# Side-chain swaps in a nanobody against a Fibrella PKD domain-containing protein

The nanobody covered a patch of strands and adjoining loops on a PKD domain-containing protein from Fibrella, where hydrophobic side chains lay beside arginines and exposed backbone. All structures and outcomes described here were computed, and none was measured.

Target sequence: MKTLLLSCILTALLGCESFTLERRSFANCIPPSATIGATITRLQADLFLQNPSADIRSVSWDFGDSRALPQTGVRTAYSYDKAGTYLIKATLTNSCSQTALATRSITVNN

Starting nanobody: QVQLVESGGGSVQAGGSLRLSCAASGSTFSINVMGWYRQAPGKQRELVAAIFIDGFTLYADFVKGRFTISRDNAKNTVYLQMNSLKPEDTAVYYCKASEDDFYLSDTGDSYWGQGTQVTVSS

Computed backbone of the complex, before any changes:
Amino acid sequence: MKTLLLSCILTALLGCESFTLERRSFANCIPPSATIGATITRLQADLFLQNPSADIRSVSWDFGDSRALPQTGVRTAYSYDKAGTYLIKATLTNSCSQTALATRSITVNN
Amino acid sequence: QVQLVESGGGSVQAGGSLRLSCAASGSTFSINVMGWYRQAPGKQRELVAAIFIDGFTLYADFVKGRFTISRDNAKNTVYLQMNSLKPEDTAVYYCKASEDDFYLSDTGDSYWGQGTQVTVSS
Repeated sequence: MKTLLLSCILTALLGCESFTLERRSFANCIPPSATIGATITRLQADLFLQNPSADIRSVSWDFGDSRALPQTGVRTAYSYDKAGTYLIKATLTNSCSQTALATRSITVNN
Repeated sequence: QVQLVESGGGSVQAGGSLRLSCAASGSTFSINVMGWYRQAPGKQRELVAAIFIDGFTLYADFVKGRFTISRDNAKNTVYLQMNSLKPEDTAVYYCKASEDDFYLSDTGDSYWGQGTQVTVSS
């Protein structure tokens, strides 16, 4: 069959798998990165990205509180039930589906 | 319906400056964030800067203070002042407007301009 023969010739000459070579070589994906900014007002935390890498497609926030649902976006806010120190996690995803985790401990007060 | 018209692109030598403009027209009342993205040949489109209706700004890390985003809400226009330009800033620059905080995504319900070429020569 022509498709099979063409595939075999391409494989023999190029050592196969141009598929794997082309994706990695020209995509030039840089892992996502950012730091977490926070403004604390009593029990409320206003959270935002600082100095994000250029290729961030989405951000998912974990407030370190088991009763909270994840939130998305470059900015978010959360009001805690109790004073304390919480570990904020922002999961960053780039256009290559690579992920990275930014974290920050915050303290909220009554 | 929102339409975005970009202007201000062109060619400049390294170290030079350019100012991009993007005017929004149509049903603009629901736009909460406007910004600039760029795409060089063979690379993916990337965020440059964004400005929210409340004045919050976000710059990608490569900007390093060289660019300044601003907006004129009365004219529904966003500006990108680009100083200290480098050859690696060569790209097509796209204006984007969005109603929600998904402005980092290049998918979904966002409005895009046609793009304006910026070329920085050594």

Numbering is sequential along each chain and follows no antibody scheme. In the starting model, binder framework residues Leu47 and Asp61 made backbone hydrogen bonds with target Ala54 and Pro52, respectively. From the binder's CDR2 loop, Phe52, Asp54 and Phe56 surrounded target Arg75, while Leu58 lay against target Pro52 and Val74. From CDR3, Leu104 met target Ile56 and Val74, and Asp106 formed a salt bridge with target Arg57. Each trial altered the best design so far, called the template, and was compared with it.

## Trial 1: Ser105Gly

Ser105Gly left predicted binding essentially unchanged and was not kept. This CDR3 position only grazed target Arg57 with either residue, suggesting that the serine hydroxyl contributed little.

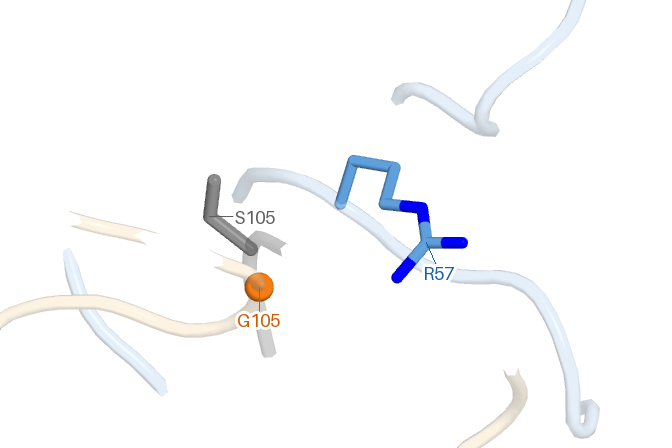
Ser105Gly near target Arg57, with the old side chain in gray, the new in orange and target residues in blue. Here and below, any dashes link polar atoms that lie close in one sampled model; the text follows the consensus of the predictions, so the two can differ.

## Trial 2: Tyr103Trp and Ser105Gly

With Tyr103Trp and Ser105Gly together, predicted binding was about the same. Binder Tyr103 had brushed target Val74, whereas the tryptophan rested on target Arg57. The glycine skimmed target Ala54, Asp55 and Ile56, and binder Phe102 gained contact with target Gly73. The rearrangement brought no net benefit, so the template stood.

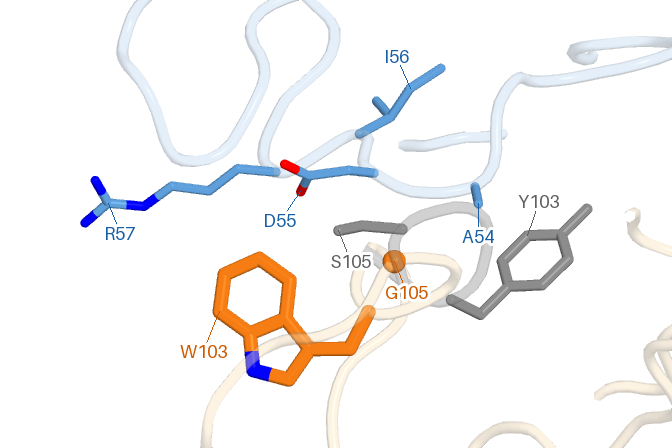
Tyr103Trp and Ser105Gly with target Ala54, Asp55, Ile56 and Arg57, the old binder overlaid on the new pose.

## Trial 3: Leu58Phe

Leu58Phe reduced predicted binding and was discarded. The leucine had fitted against target Pro52 and Val74, but the variant could not be placed reliably. A rigid aromatic ring may have been too bulky there.

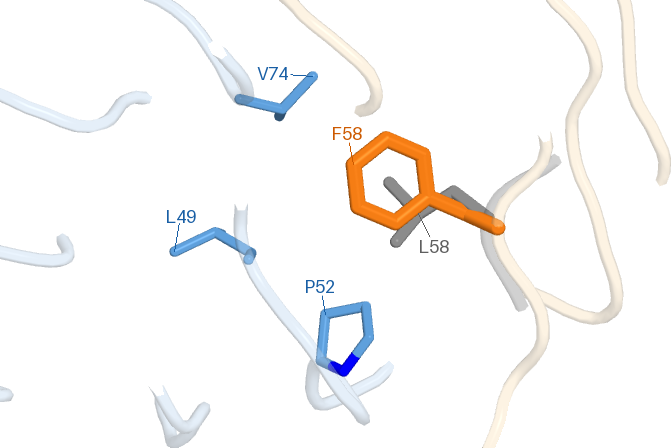
Leu58Phe with target Leu49, Pro52 and Val74.

## Trial 4: Leu58Val

Leu58Val was computed to be unfavorable and was dropped. Its binding mode was uncertain, although a shorter, beta-branched side chain would plausibly struggle to span target Pro52 and Val74 as leucine had.

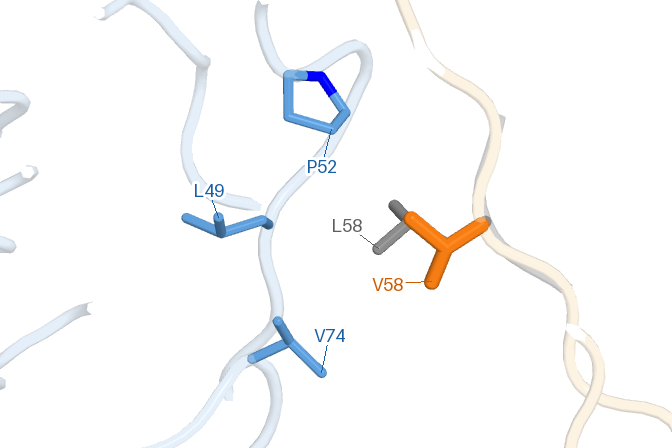
Leu58Val overlaid on the earlier pose, with target Leu49, Pro52 and Val74.

## Trial 5: Ile53Thr and Asp109Tyr

Ile53Thr in CDR2 and Asp109Tyr in CDR3 together improved predicted binding, and both entered the template. Neither position touched the target consistently, before or after. Elsewhere, binder Leu58 gained contact with target Leu49, and binder Phe102 with target Thr72 and Gly73. An indirect effect on loop shape was possible, but neither swap could be credited alone.

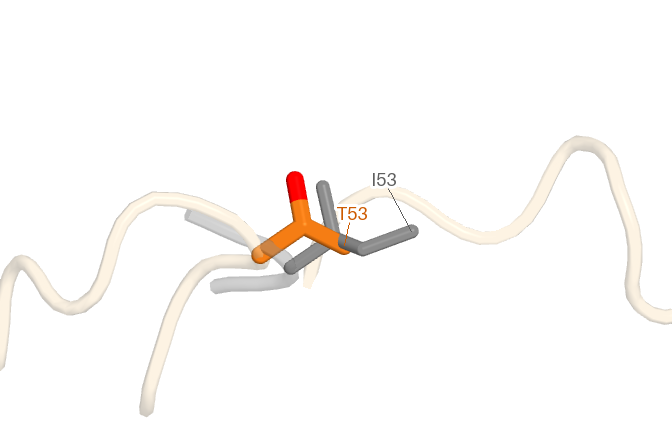
Ile53Thr, with no target residue close enough to be drawn.

## Trial 6: Phe52Tyr

Predicted binding was reduced by Phe52Tyr, so the template kept phenylalanine. That ring had contacted target Val74 and Arg75, whereas tyrosine retained only Arg75, and binder Phe102 lost target Thr72. On this template, the added hydroxyl apparently disturbed packing without compensation.

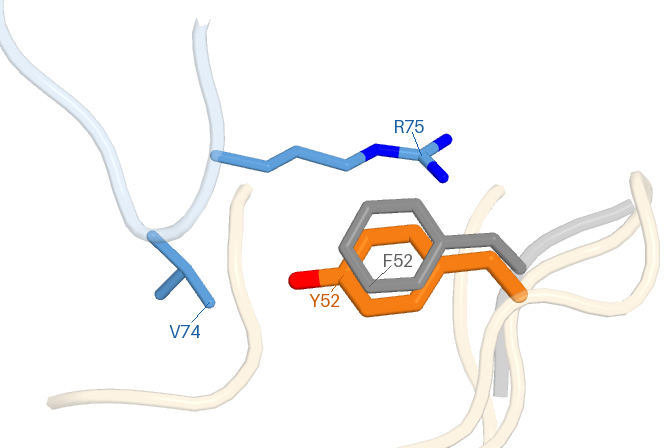
Phe52Tyr with target Val74 and Arg75.

## Trial 7: Leu58Ile and Ser105Gly

The pairing of Leu58Ile with Ser105Gly was computed to be unfavorable and was not adopted. Isoleucine kept target Pro52 but lost Leu49 and Val74, and the faint contact at binder position 105 moved from target Arg57 to Ile56. Binder Gln44 lost its hydrogen bond to target Ser95, and binder Asp61 its contact with target Ser53. Because Ser105Gly alone had been neutral on the earlier template, isoleucine's branching was the likelier cause.

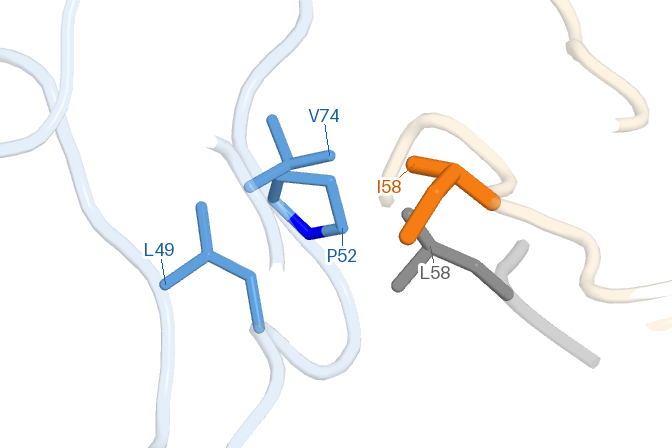
Leu58Ile with target Leu49, Pro52 and Val74.

## Trial 8: Gly108Glu

Gly108Glu greatly reduced predicted binding and was rejected. The glycine had made no persistent target contact and the variant had no dependable placement, so contacts did not explain the loss. CDR3 may have needed glycine's small size or backbone freedom here.

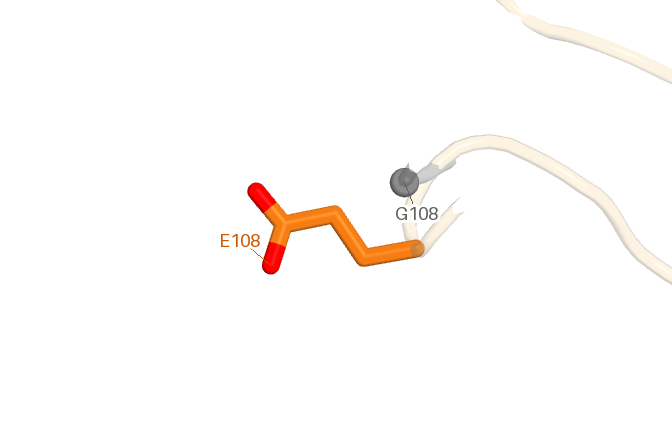
Gly108Glu overlaid on the earlier pose, with no target residue near enough to be drawn.

## Trial 9: Asp54Tyr and Phe56Trp

Combining Asp54Tyr with Phe56Trp was computed to be strongly unfavorable, and neither was kept. The swaps removed a salt bridge to target Arg75 and enlarged the ring that had rested on target Phe48 and Arg75. No convincing complex emerged, and lost charge could not be separated from added bulk.

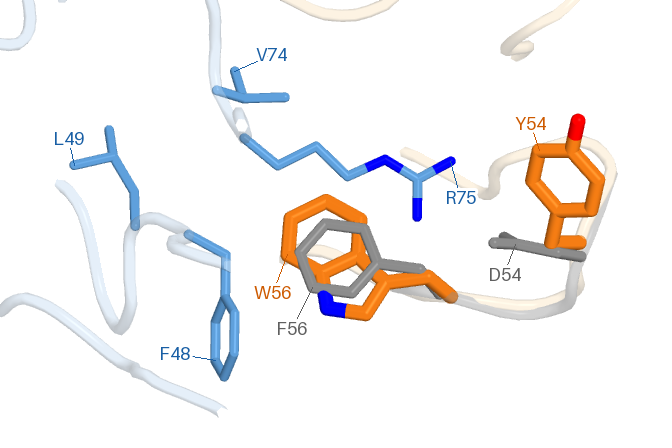
Asp54Tyr and Phe56Trp overlaid on the earlier pose, with target Phe48, Leu49, Val74 and Arg75.

## Trial 10: Phe56Leu

Phe56Leu reduced predicted binding and was set aside. Leucine still reached target Phe48 and Arg75, but the nanobody shifted, separating binder Phe102 from target Thr72 and Gly73, and binder Leu104 from target Ile56. A flat ring, able to stack against aromatic and guanidinium groups, probably held the orientation better.

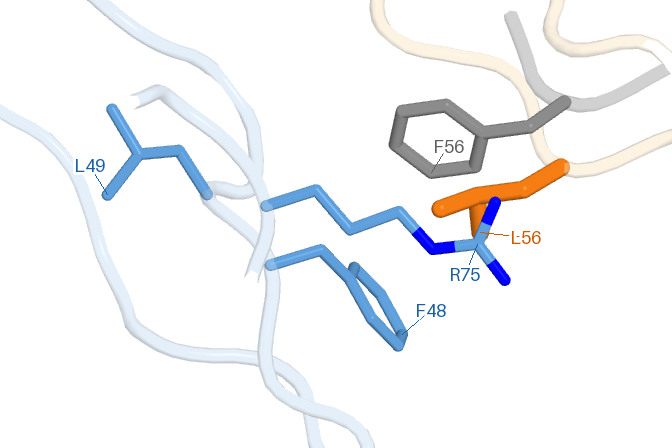
Phe56Leu with target Phe48, Leu49 and Arg75.

## Trial 11: Leu104Ile

With Leu104Ile, predicted binding was reduced, and leucine stayed. It had nestled against target Ile56 and Val74, whereas isoleucine merely brushed Val74. Binder Phe102 also lost target Thr72 and Gly73. Branching nearer the backbone seemed to spoil the fit despite similar hydrophobicity.

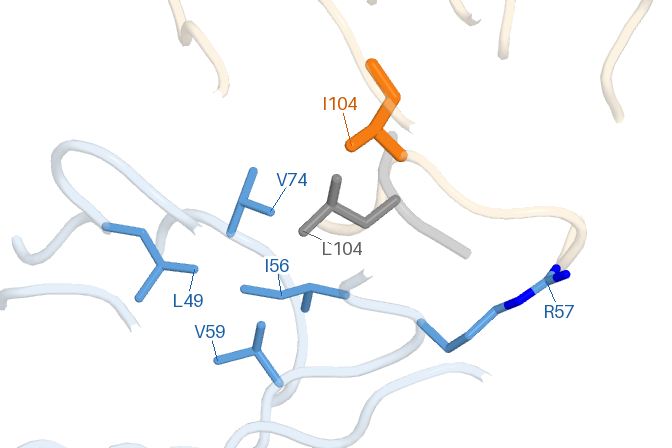
Leu104Ile with target Leu49, Ile56, Arg57, Val59 and Val74.

## Trial 12: Phe56Asp

Phe56Asp sharply reduced predicted binding and was discarded. The variant found no well-defined position. Although aspartate could in principle pair with target Arg75, it probably could not replace the ring's broad contact with that residue and target Phe48.

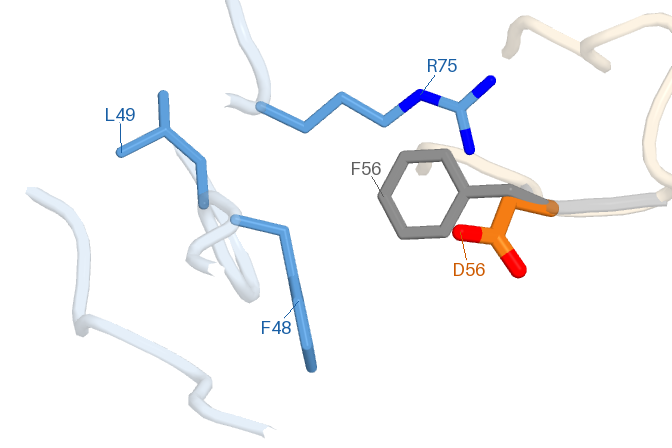
Phe56Asp overlaid on the earlier pose, with target Phe48, Leu49 and Arg75.

## Trial 13: Phe52Glu

Phe52Glu was computed to be highly unfavorable and was not retained. The ring that had covered target Val74 and Arg75 was gone, and the modelled complex became unreliable. Partly burying a carboxylate may have cost more than attraction to the arginine returned.

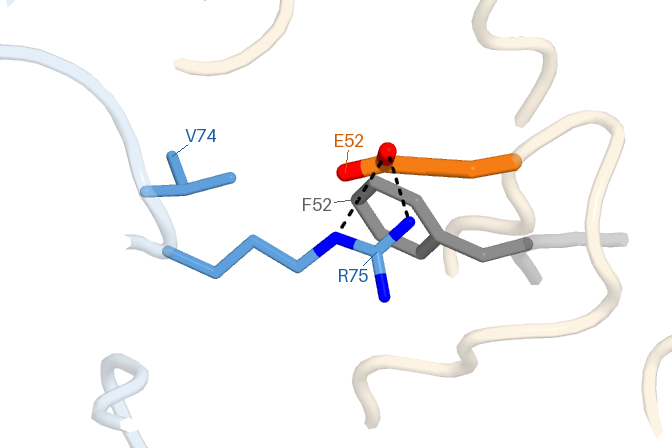
Phe52Glu with target Val74 and Arg75.

## Trial 14: Phe52Asp

Predicted binding was greatly reduced by Phe52Asp, leaving the template as it was. The shorter acid also gave no trustworthy placement, supporting the inference that target Arg75 was better served by an aromatic face at this position.

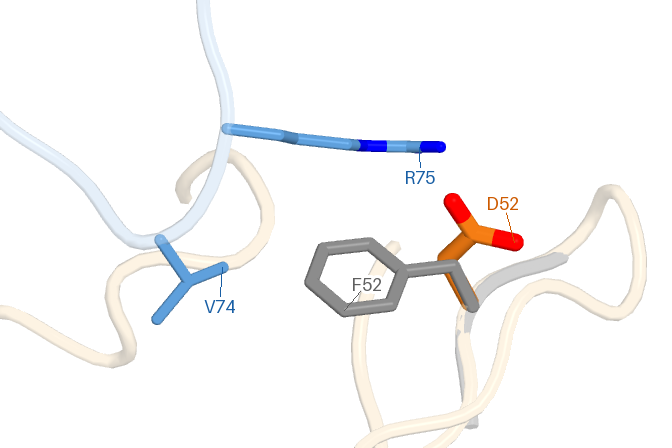
Phe52Asp overlaid on the earlier pose, with target Val74 and Arg75.

## Trial 15: Phe102Asp

Phe102Asp greatly improved predicted binding and was carried forward. This CDR3 phenylalanine had lain against target Thr72 and Gly73, while aspartate only skimmed target Gly73 and Val74, so direct contacts did not explain the gain. A small polar residue may have suited the loop better, with its charge perhaps complementing the target's arginines from a distance.

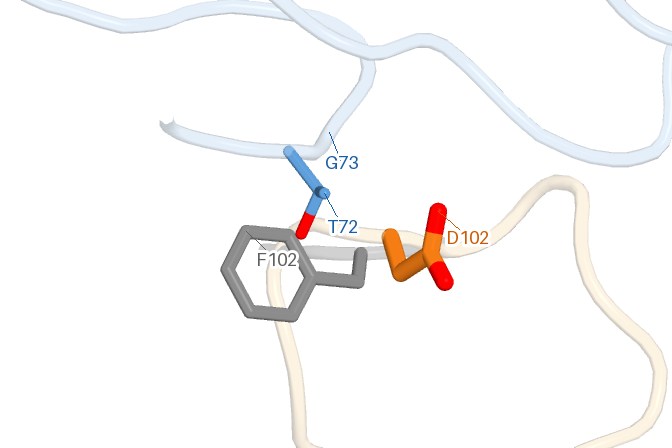
Phe102Asp with target Thr72 and Gly73.

## Trial 16: Asp54Pro and Leu58Arg

Together, Asp54Pro and Leu58Arg were computed to be strongly unfavorable, and both were dropped. The variant's placement was uncertain. Proline removed the salt bridge to target Arg75 and could have strained CDR2, while arginine put a charge where leucine had met target Leu49, Pro52 and Val74. Either might have been responsible.

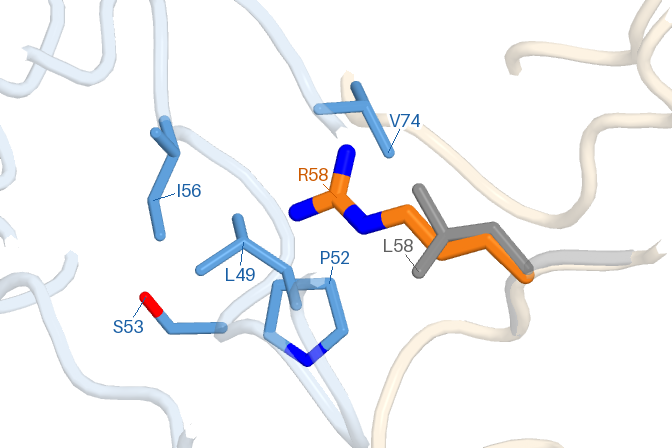
Leu58Arg overlaid on the earlier pose, with target Leu49, Pro52, Ser53, Ile56 and Val74.

## Trial 17: Phe52Tyr

On the template carrying Asp102, Phe52Tyr improved predicted binding and was adopted. As in trial 6, the ring kept target Arg75 and gave up Val74, but now binder Asp101 gained a salt bridge to that arginine. The two templates differed only at binder position 102, suggesting that aspartate there let CDR3 take advantage of the tyrosine.

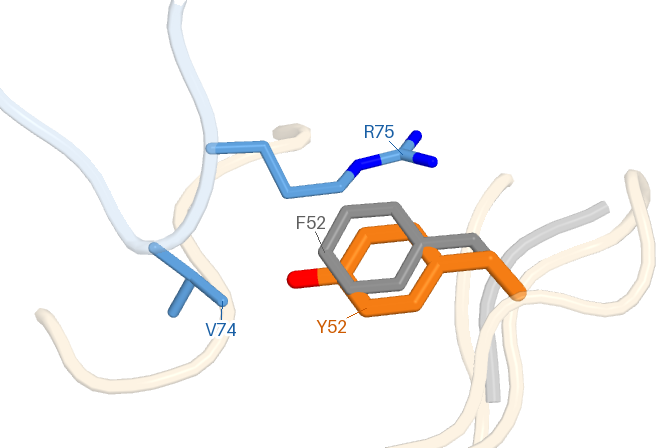
Phe52Tyr beside target Val74 and Arg75.

## Trial 18: Asp102Glu

Asp102Glu greatly reduced predicted binding and was not kept. In this template the aspartate sat against target Gly73, whereas glutamate reached target Thr72 and hydrogen-bonded to it. The salt bridge from binder Asp101 to target Arg75 disappeared, as did packing of binder Leu47 and Asp61 against target Ala54 and Asn51, respectively. With charge conserved, the extra length probably pulled the interface out of alignment.

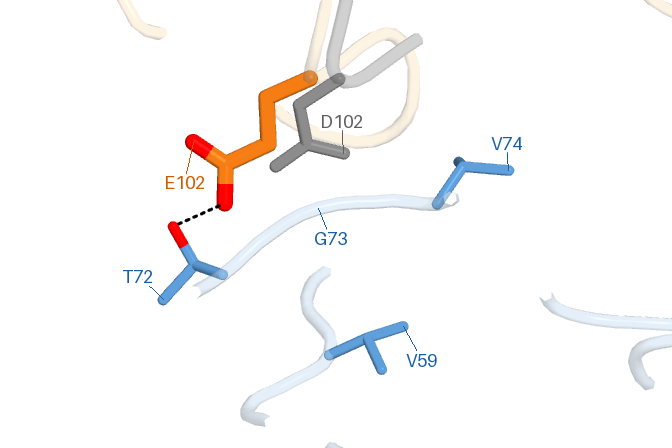
Asp102Glu with target Val59, Thr72, Gly73 and Val74.

## The design with Phe52Tyr, Ile53Thr, Phe102Asp and Asp109Tyr

The best design came from trial 17, and its predicted binding was greatly improved over the start, with a confidently modelled interface.

Final nanobody: QVQLVESGGGSVQAGGSLRLSCAASGSTFSINVMGWYRQAPGKQRELVAAIYTDGFTLYADFVKGRFTISRDNAKNTVYLQMNSLKPEDTAVYYCKASEDDDYLSDTGYSYWGQGTQVTVSS

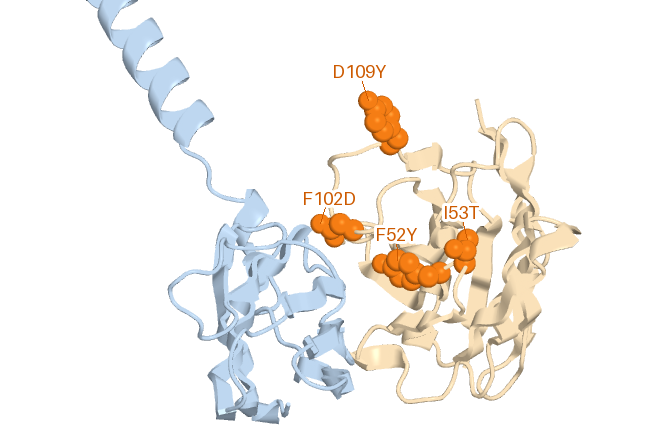
The final complex, with the target in pale blue, the binder in pale orange and side chains that differ from the start as orange spheres.

## What the predictions favored

The predictions favored enclosing target Arg75 with aromatic rings at binder positions 52 and 56 and salt bridges from binder Asp54 and Asp101. Phenylalanine was the best residue tried at 56, and tyrosine surpassed it at 52 only alongside binder Asp102. The hydrophobic surface formed by target Leu49, Pro52, Ile56 and Val74 was best matched by leucines at binder positions 58 and 104. Binder Leu47 and Asp61, never swapped, held the target loop through backbone hydrogen bonds. In CDR3, a short aspartate was preferred at 102 and glycine at 108, while binder Thr53 and Tyr109 were supported only as a pair.

The predictions argued against replacing either CDR2 ring with an acid, exchanging the leucines even for similar hydrophobic residues, and placing glutamate at binder position 102 or 108. Negative charge appeared to help near this surface only where side-chain length and packing also fitted.